A helical surface rich in alanine, serine and threonine gives a binder little to grip: its side chains are short, larger nonpolar groups such as leucine are scattered, and charges are sparse. That is the problem posed by this site on the CFEM domain of effector CFEM8, from Marssonina brunnea f. sp. multigermtubi. All structures and outcomes here are computed, and none is measured.

Target sequence: QSMDGIPTCALQCLAQAVVTGGCEASDQACQCGPAREAITAAATPCLLSACTDAADLATAASVGNGMCDKYKMGGDDAAPSPSVNTPAAAAPYPT

Starting minibinder, 65 residues: NNQEELAKLKAGMSRRERRIVMYLEAIEMIREYARKNPGLSREIRRRAARLISQLRELIRRTINQ

Predicted complex (target, then binder):
Amino acid sequence: QSMDGIPTCALQCLAQAVVTGGCEASDQACQCGPAREAITAAATPCLLSACTDAADLATAASVGNGMCDKYKMGGDDAAPSPSVNTPAAAAPYPT
Amino acid sequence: NNQEELAKLKAGMSRRERRIVMYLEAIEMIREYARKNPGLSREIRRRAARLISQLRELIRRTINQ
């Protein structure tokens, strides 16, 4: 399981839902923008059928939401400006 | 300052609380799907109800830890 903790039961459901929502597989702006709600609606019946374990279903939904949160932040890879005086206990900057 | 209050809420959530929110979000996802699709088969309705019941039990157990 190498997909950032996505349960195996959910992998095909999420892939099919992206296509059904009208997004290309590599188009994260589409997947996390206006199509996000349609993708979620398309994935739900597949997940209900494939993920019989409620914890696995909840995990799949949570990982999907986290991916779009990271994408909206503009990618952590481009962040070399460290105010490293702020450990993980401090709140992030508002903006 | 709404954005500062949101940051405070997120920073104050424990891992237990984040787990509860995850289960609640899954319940809402299933309920929203059922609301938008009133013609669901009986089998799918039973599966949705079972999953919601399991998610509520997970929440209850997490609260009682």

The binder initially meets the target with its second and third helices. On helix 2, Met22, Tyr23 and Ala26 gather around target Ala58, while Met29, Ile30 and Tyr33 cover a patch that includes target Thr44, Leu48 and Leu57, and Lys36 pairs with target Glu37. On helix 3, Arg47, Leu51, Gln54, Leu55 and Leu58 run from target Leu48 to Ala55. Each trial mutates the best design so far, called the parent sequence, and is compared with it.

Introducing Q54L into the binder in trial 1 sharply decreases its predicted affinity. Binder Gln54 rests against target Ala54, and with leucine in its place no reliable binding arrangement emerges. Leucine might seem a natural partner for alanine, but the result suggests that the polar amide supplies something a hydrocarbon cannot.

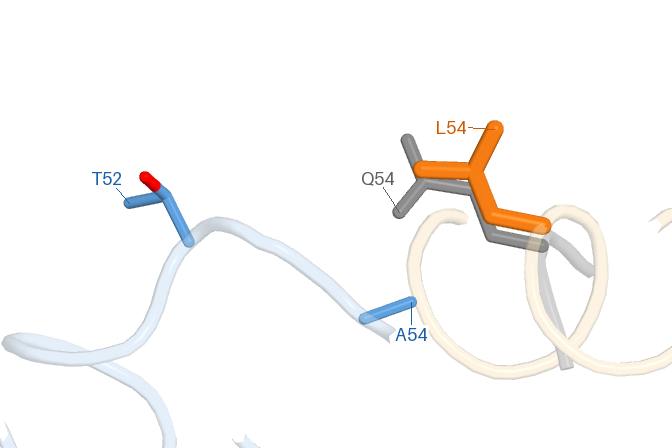
Q54L near target Thr52 and Ala54, with the old side chain in gray, the new one in orange and target residues in blue. Here and below, any dashes link polar atoms that lie close in one sampled model; the text goes by what most predictions agree on, which may be fewer bonds.

In trial 2, predicted affinity after A48I stands below that of the parent sequence. Binder Ala48, on helix 3, only grazes target Leu48. The isoleucine variant cannot be placed on the target with confidence, perhaps because a bulky, branched side chain does not fit where the methyl group sits.

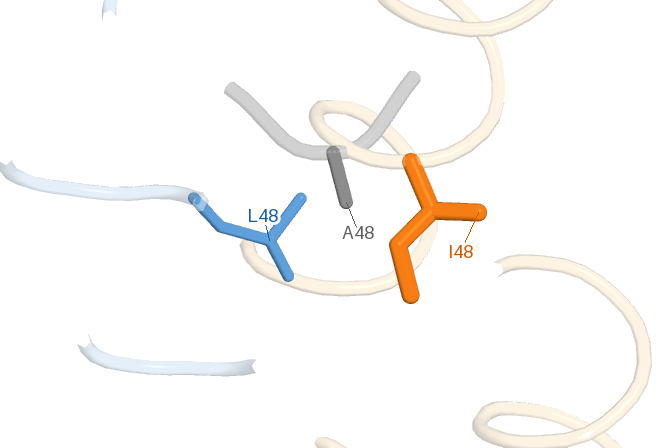
A48I on the binder, shown with target Leu48.

Trial 3 is Y23W, and its computed effect is strongly unfavorable for binding. Binder Tyr23 lays its ring against target Ala58, whereas the tryptophan variant yields no dependable complex. The larger, fused ring may be more than this position can accommodate.

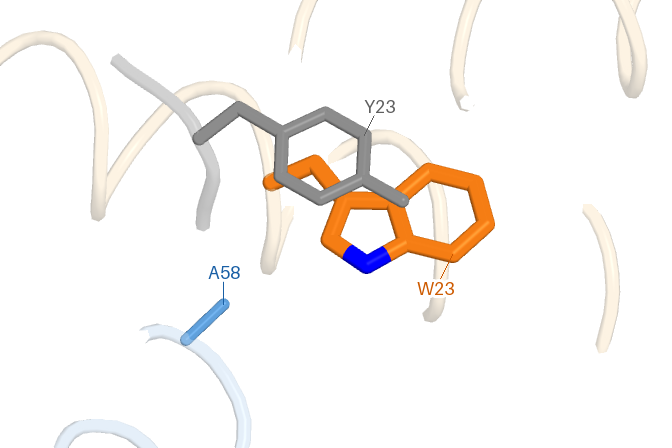
Y23W, shown with target Ala58.

When E43R and I44H are introduced together in trial 4, the modelled complex is much weaker. Neither Glu43 nor Ile44, on binder helix 3, has a lasting contact with the target, yet the double mutant has no well-defined binding mode. The contacts do not explain the loss, and this trial alone cannot assign it to either mutation.

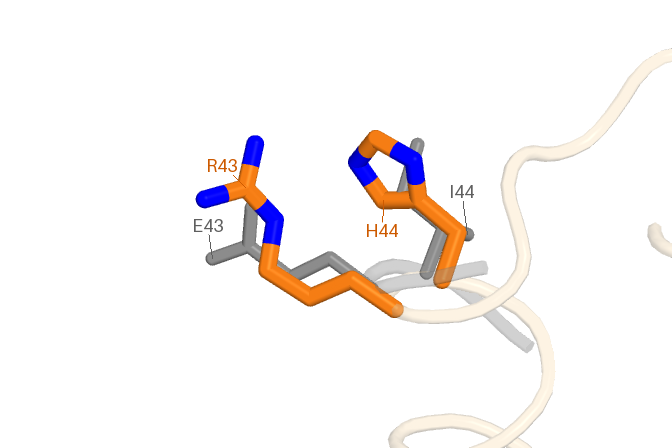
E43R and I44H, with the old binder overlaid on the new pose and no target residue close enough to draw.

In trial 5, predicted engagement of the target by the L51F variant intensifies greatly. Binder Leu51 contacts target Leu48 and Ala54; phenylalanine keeps both and also reaches Thr52, Asp53 and Leu57. Its broad ring appears to fill the space beside this target loop more completely. Nearby, binder Ile30 gains contact with target Leu57, and binder Gln54 hydrogen-bonds to the backbone of target Ala54, although binder Arg47 loses its packing against target Leu48. L51F is carried forward.

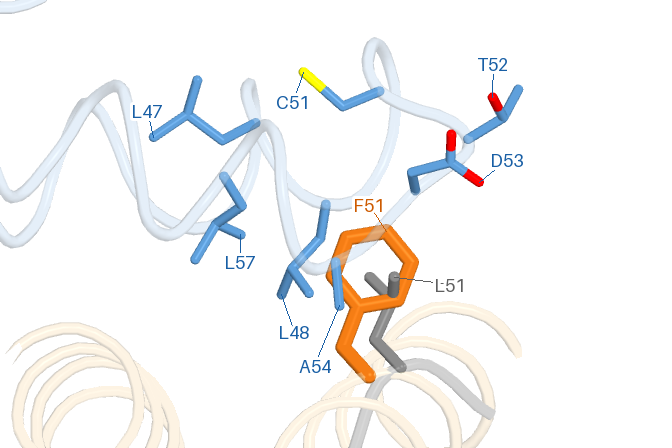
L51F among target Leu47, Leu48, Cys51, Thr52, Asp53, Ala54 and Leu57.

The interaction made by the I44E variant in trial 6 is predicted to keep roughly the strength of the parent sequence. Binder Ile44 now brushes target Leu48, and glutamate makes no persistent contact, so little seems to depend on that touch. The binder's N-terminus picks up target Val84 and Thr86, while contacts with target Ser49 and Thr52 lapse. The mutation is not kept.

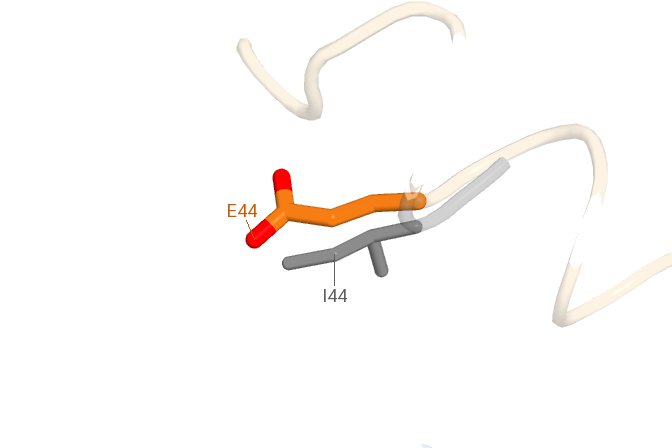
I44E, with the old binder superimposed on the new pose and no target residue within drawing range.

Introducing K36N in trial 7 leaves predicted affinity essentially unchanged. Binder Lys36 forms a salt bridge with target Glu37, which the shorter, neutral asparagine gives up. That charge pair may be worth little, as is common where water competes for both partners, though new contacts with target Lys72, Tyr93 and Thr95 could also mask a cost. The parent sequence retains Lys36.

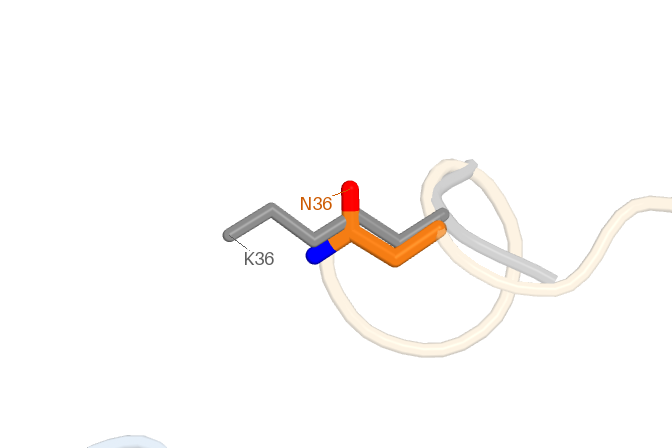
K36N, with the old binder laid over the new pose and no target residue near enough to show.

In trial 8, computed affinity after E4I and E43R stands slightly above that of the parent sequence. Neither binder position, on helices 1 and 3 respectively, holds a stable target contact before or after. Elsewhere, binder Arg47 trades packing against target Ser49 for a hydrogen bond to the backbone of target Cys51. The mutations make the binder more positive, which might help indirectly, but neither can be credited alone. Both are carried forward.

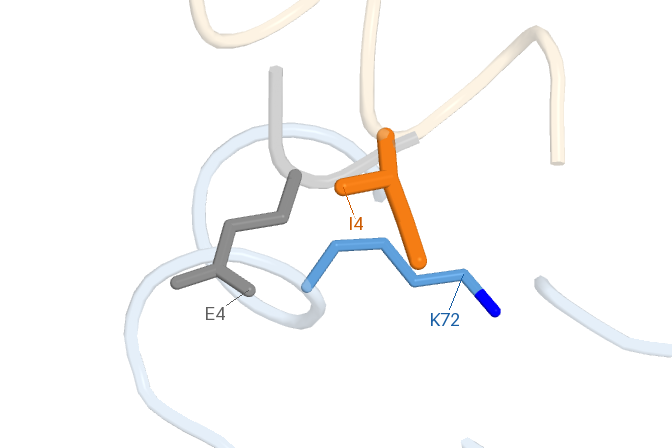
E4I and target Lys72, with the old binder overlaid on the new pose.

Trial 9 combines Y23F and K36N, and the predicted effect is about neutral for binding. Binder Phe23 lies against target Ala58 just as tyrosine does, suggesting that the hydroxyl is dispensable. Binder Lys36 is only marginally in touch with target Glu37 in this parent sequence, and asparagine again finds no regular partner. Neither mutation is retained.

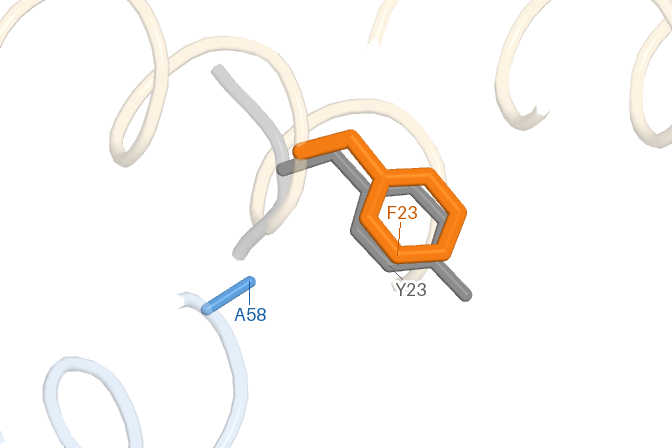
Y23F, shown with target Ala58.

When L6M is introduced in trial 10, the modelled complex is slightly tighter. Neither leucine nor the more flexible methionine at this helix 1 position contacts the target consistently, and no other contacts change, so the interface offers no explanation. L6M joins the parent sequence.

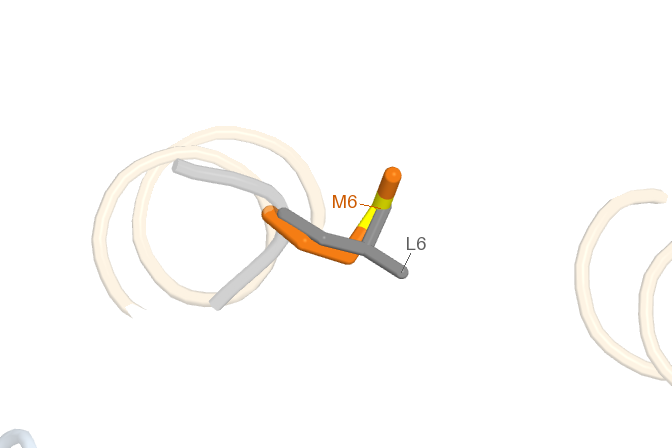
L6M, with no target residue close enough to draw.

In trial 11, predicted engagement of the target by the F51R variant probably wanes. Arginine keeps the ring's contacts with target Leu48, Thr52 and Leu57 and adds hydrogen bonds to the backbone of Leu48 and Cys51, but gives up Asp53 and Ala54. The binder also shifts: its Met29 and Ile30 leave target Leu57, and its Arg47 loses a hydrogen bond to the backbone of target Leu48. The new polar bonds may not repay the disturbed nonpolar packing. Phe51 stays.

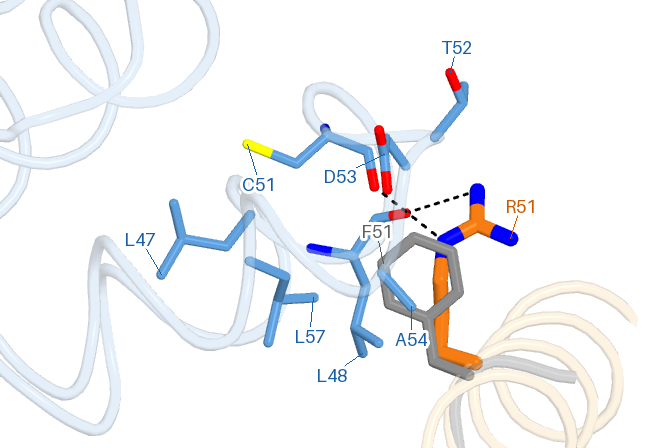
F51R among target Leu47, Leu48, Cys51, Thr52, Asp53, Ala54 and Leu57.

The interaction made by the M22S variant in trial 12 keeps about the same computed strength as the parent sequence. Binder Met22 sits against target Ala58 and Ser62, which serine scarcely reaches. Contacts with target Ala61 and Glu37 also drop out, while others appear at Lys72, Asp77 and Pro94. Methionine's packing thus seems either modest in value or replaceable. The mutation is not adopted.

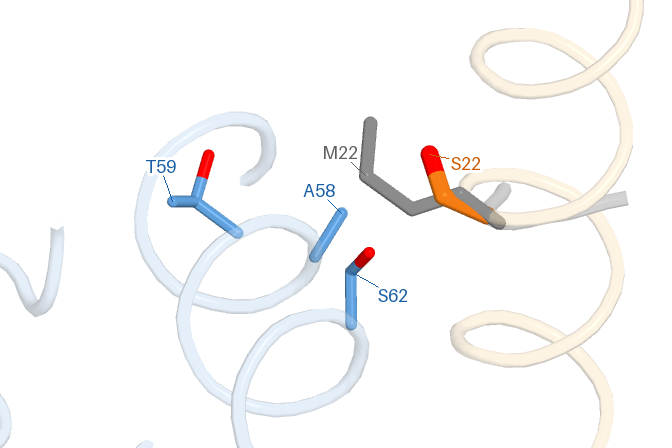
M22S beside target Ala58, Thr59 and Ser62.

Introducing M22Q in trial 13 decreases the binder's predicted affinity. Glutamine still reaches target Ala58 and Ser62, but the binder moves, its Phe51 loses target Thr52, and its N-terminus meets target Pro87 and Ala89. Since serine is tolerated, polarity alone is an unlikely cause. A long side chain may press its amide against a surface that a short one simply avoids. Met22 remains.

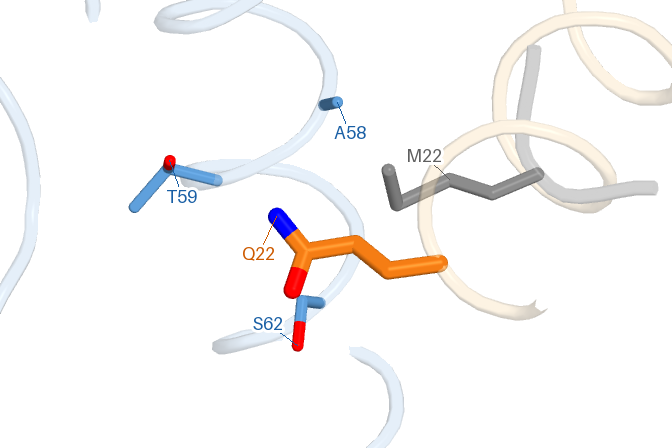
M22Q beside target Ala58, Thr59 and Ser62.

In trial 14, predicted affinity after Y23I stands far below that of the parent sequence. Isoleucine makes only glancing contact with target Ala58, where tyrosine packs. As the binder repositions, its Met22 and Ala26 also lose that alanine and its Met29 loses target Leu57, while its Lys10 meets target Thr86 and Pro87. Taken with the phenylalanine and tryptophan variants, this suggests that position 23 needs a flat ring of the size tyrosine provides. Tyr23 stays.

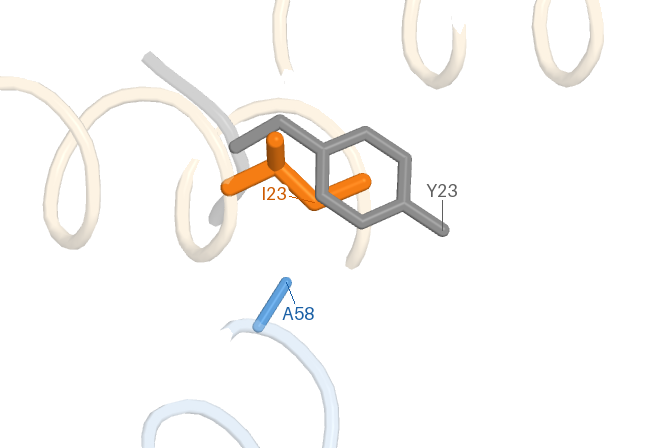
Y23I and target Ala58, with the old binder superimposed on the new pose.

Trial 15 is R47L, with a computed effect that is unfavorable for binding. Binder Arg47 hydrogen-bonds to the backbone of target Leu48 and Cys51 and lies along Leu48 and Ser49. Leucine preserves only the packing against Leu48, and binder Phe51 loses target Thr52. The likely cost is the guanidinium group, which can donate hydrogen bonds to exposed backbone carbonyls where a target helix ends. The mutation is dropped.

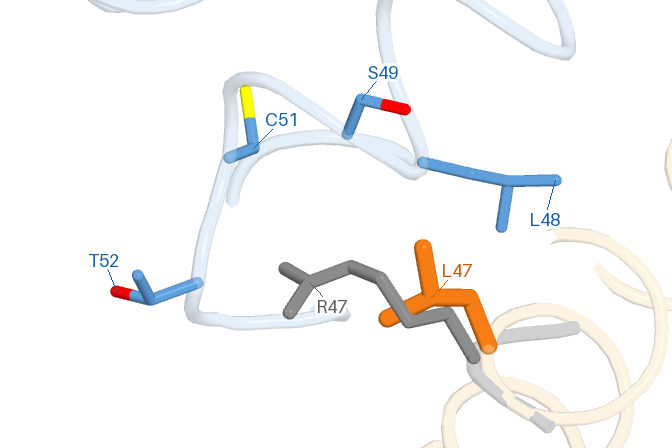
R47L beside target Leu48, Ser49, Cys51 and Thr52.

When E32H is introduced in trial 16, the complex is predicted to be slightly tighter. Binder Glu32, on helix 2, has no sustained target contact, and histidine just reaches target Glu37. Removing a negative charge near that glutamate may ease repulsion, a more plausible benefit than so faint a contact. E32H is carried forward.

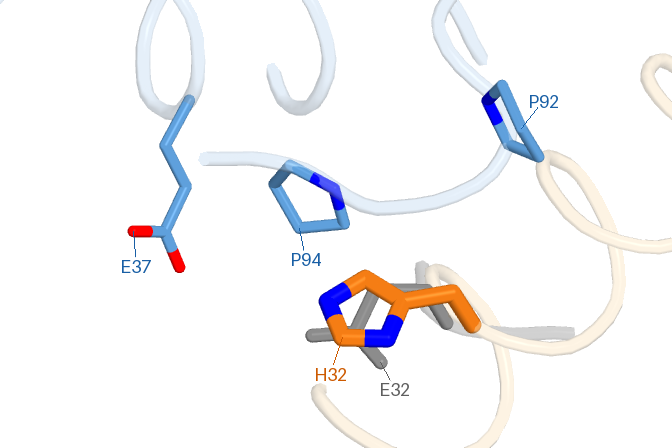
E32H, shown with target Glu37, Pro92 and Pro94.

In trial 17, modelled engagement of the target by the I4Q variant persists about unchanged. Isoleucine and glutamine alike merely skim target Met73. Contacts appear with target Pro82, Ala89 and Ala91, and the salt bridge to target Glu37 disappears. Binder position 4 does not seem to require a hydrophobic side chain, and the mutation is not kept.

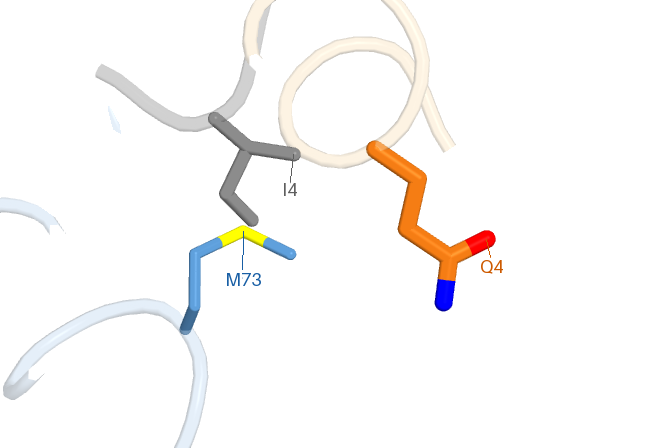
I4Q and target Met73, with the old binder laid over the new pose.

The best design overall is the one from trial 16, carrying E4I, L6M, E32H, E43R and L51F. Its predicted binding is far better than that of the starting design, with L51F the only large step. In its confidently modelled interface, helix 1 also takes part: binder Gln3 hydrogen-bonds to target Lys72, binder Ala7 touches target Asp69 and Met73, and binder Lys10 forms a salt bridge with that aspartate.

Final sequence: NNQIEMAKLKAGMSRRERRIVMYLEAIEMIRHYARKNPGLSRRIRRRAARFISQLRELIRRTINQ

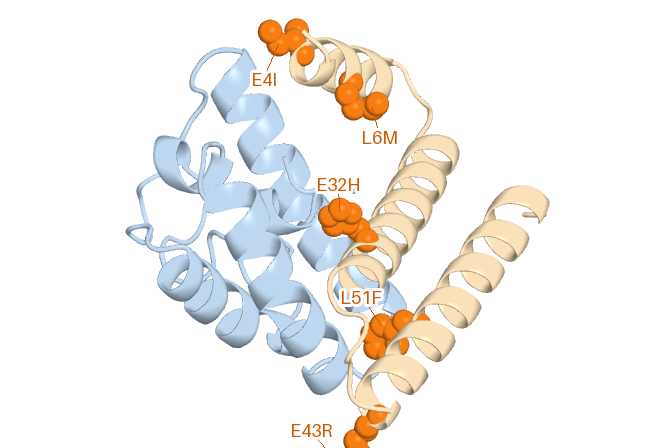
The whole final complex, with the target in pale blue, the binder in pale orange and side chains that differ from the start as orange spheres.

For this target, the predictions favor well-fitted aromatic rings supported by hydrogen bonds to the target backbone. On binder helix 3, that means phenylalanine at 51 against the target patch from Leu48 to Leu57, arginine at 47 to reach the backbone of target Leu48 and Cys51, glutamine at 54 beside target Ala54, and a small residue at 48. On helix 2, they favor tyrosine or phenylalanine at 23 over target Ala58. Binder Ala26, Met29, Ile30, Tyr33, Leu55 and Leu58 supply further nonpolar packing, although no trial tests them.

Histidine is mildly preferred to glutamate at binder position 32, position 22 accepts methionine or serine, and the Lys36 salt bridge appears optional. New contacts with the target's proline-rich tail come with no predicted gain. The predictions argue against tryptophan or isoleucine at binder position 23, glutamine at 22, isoleucine at 48, leucine at 47 or 54, the pairing of E43R with I44H, and probably arginine in place of the ring at 51.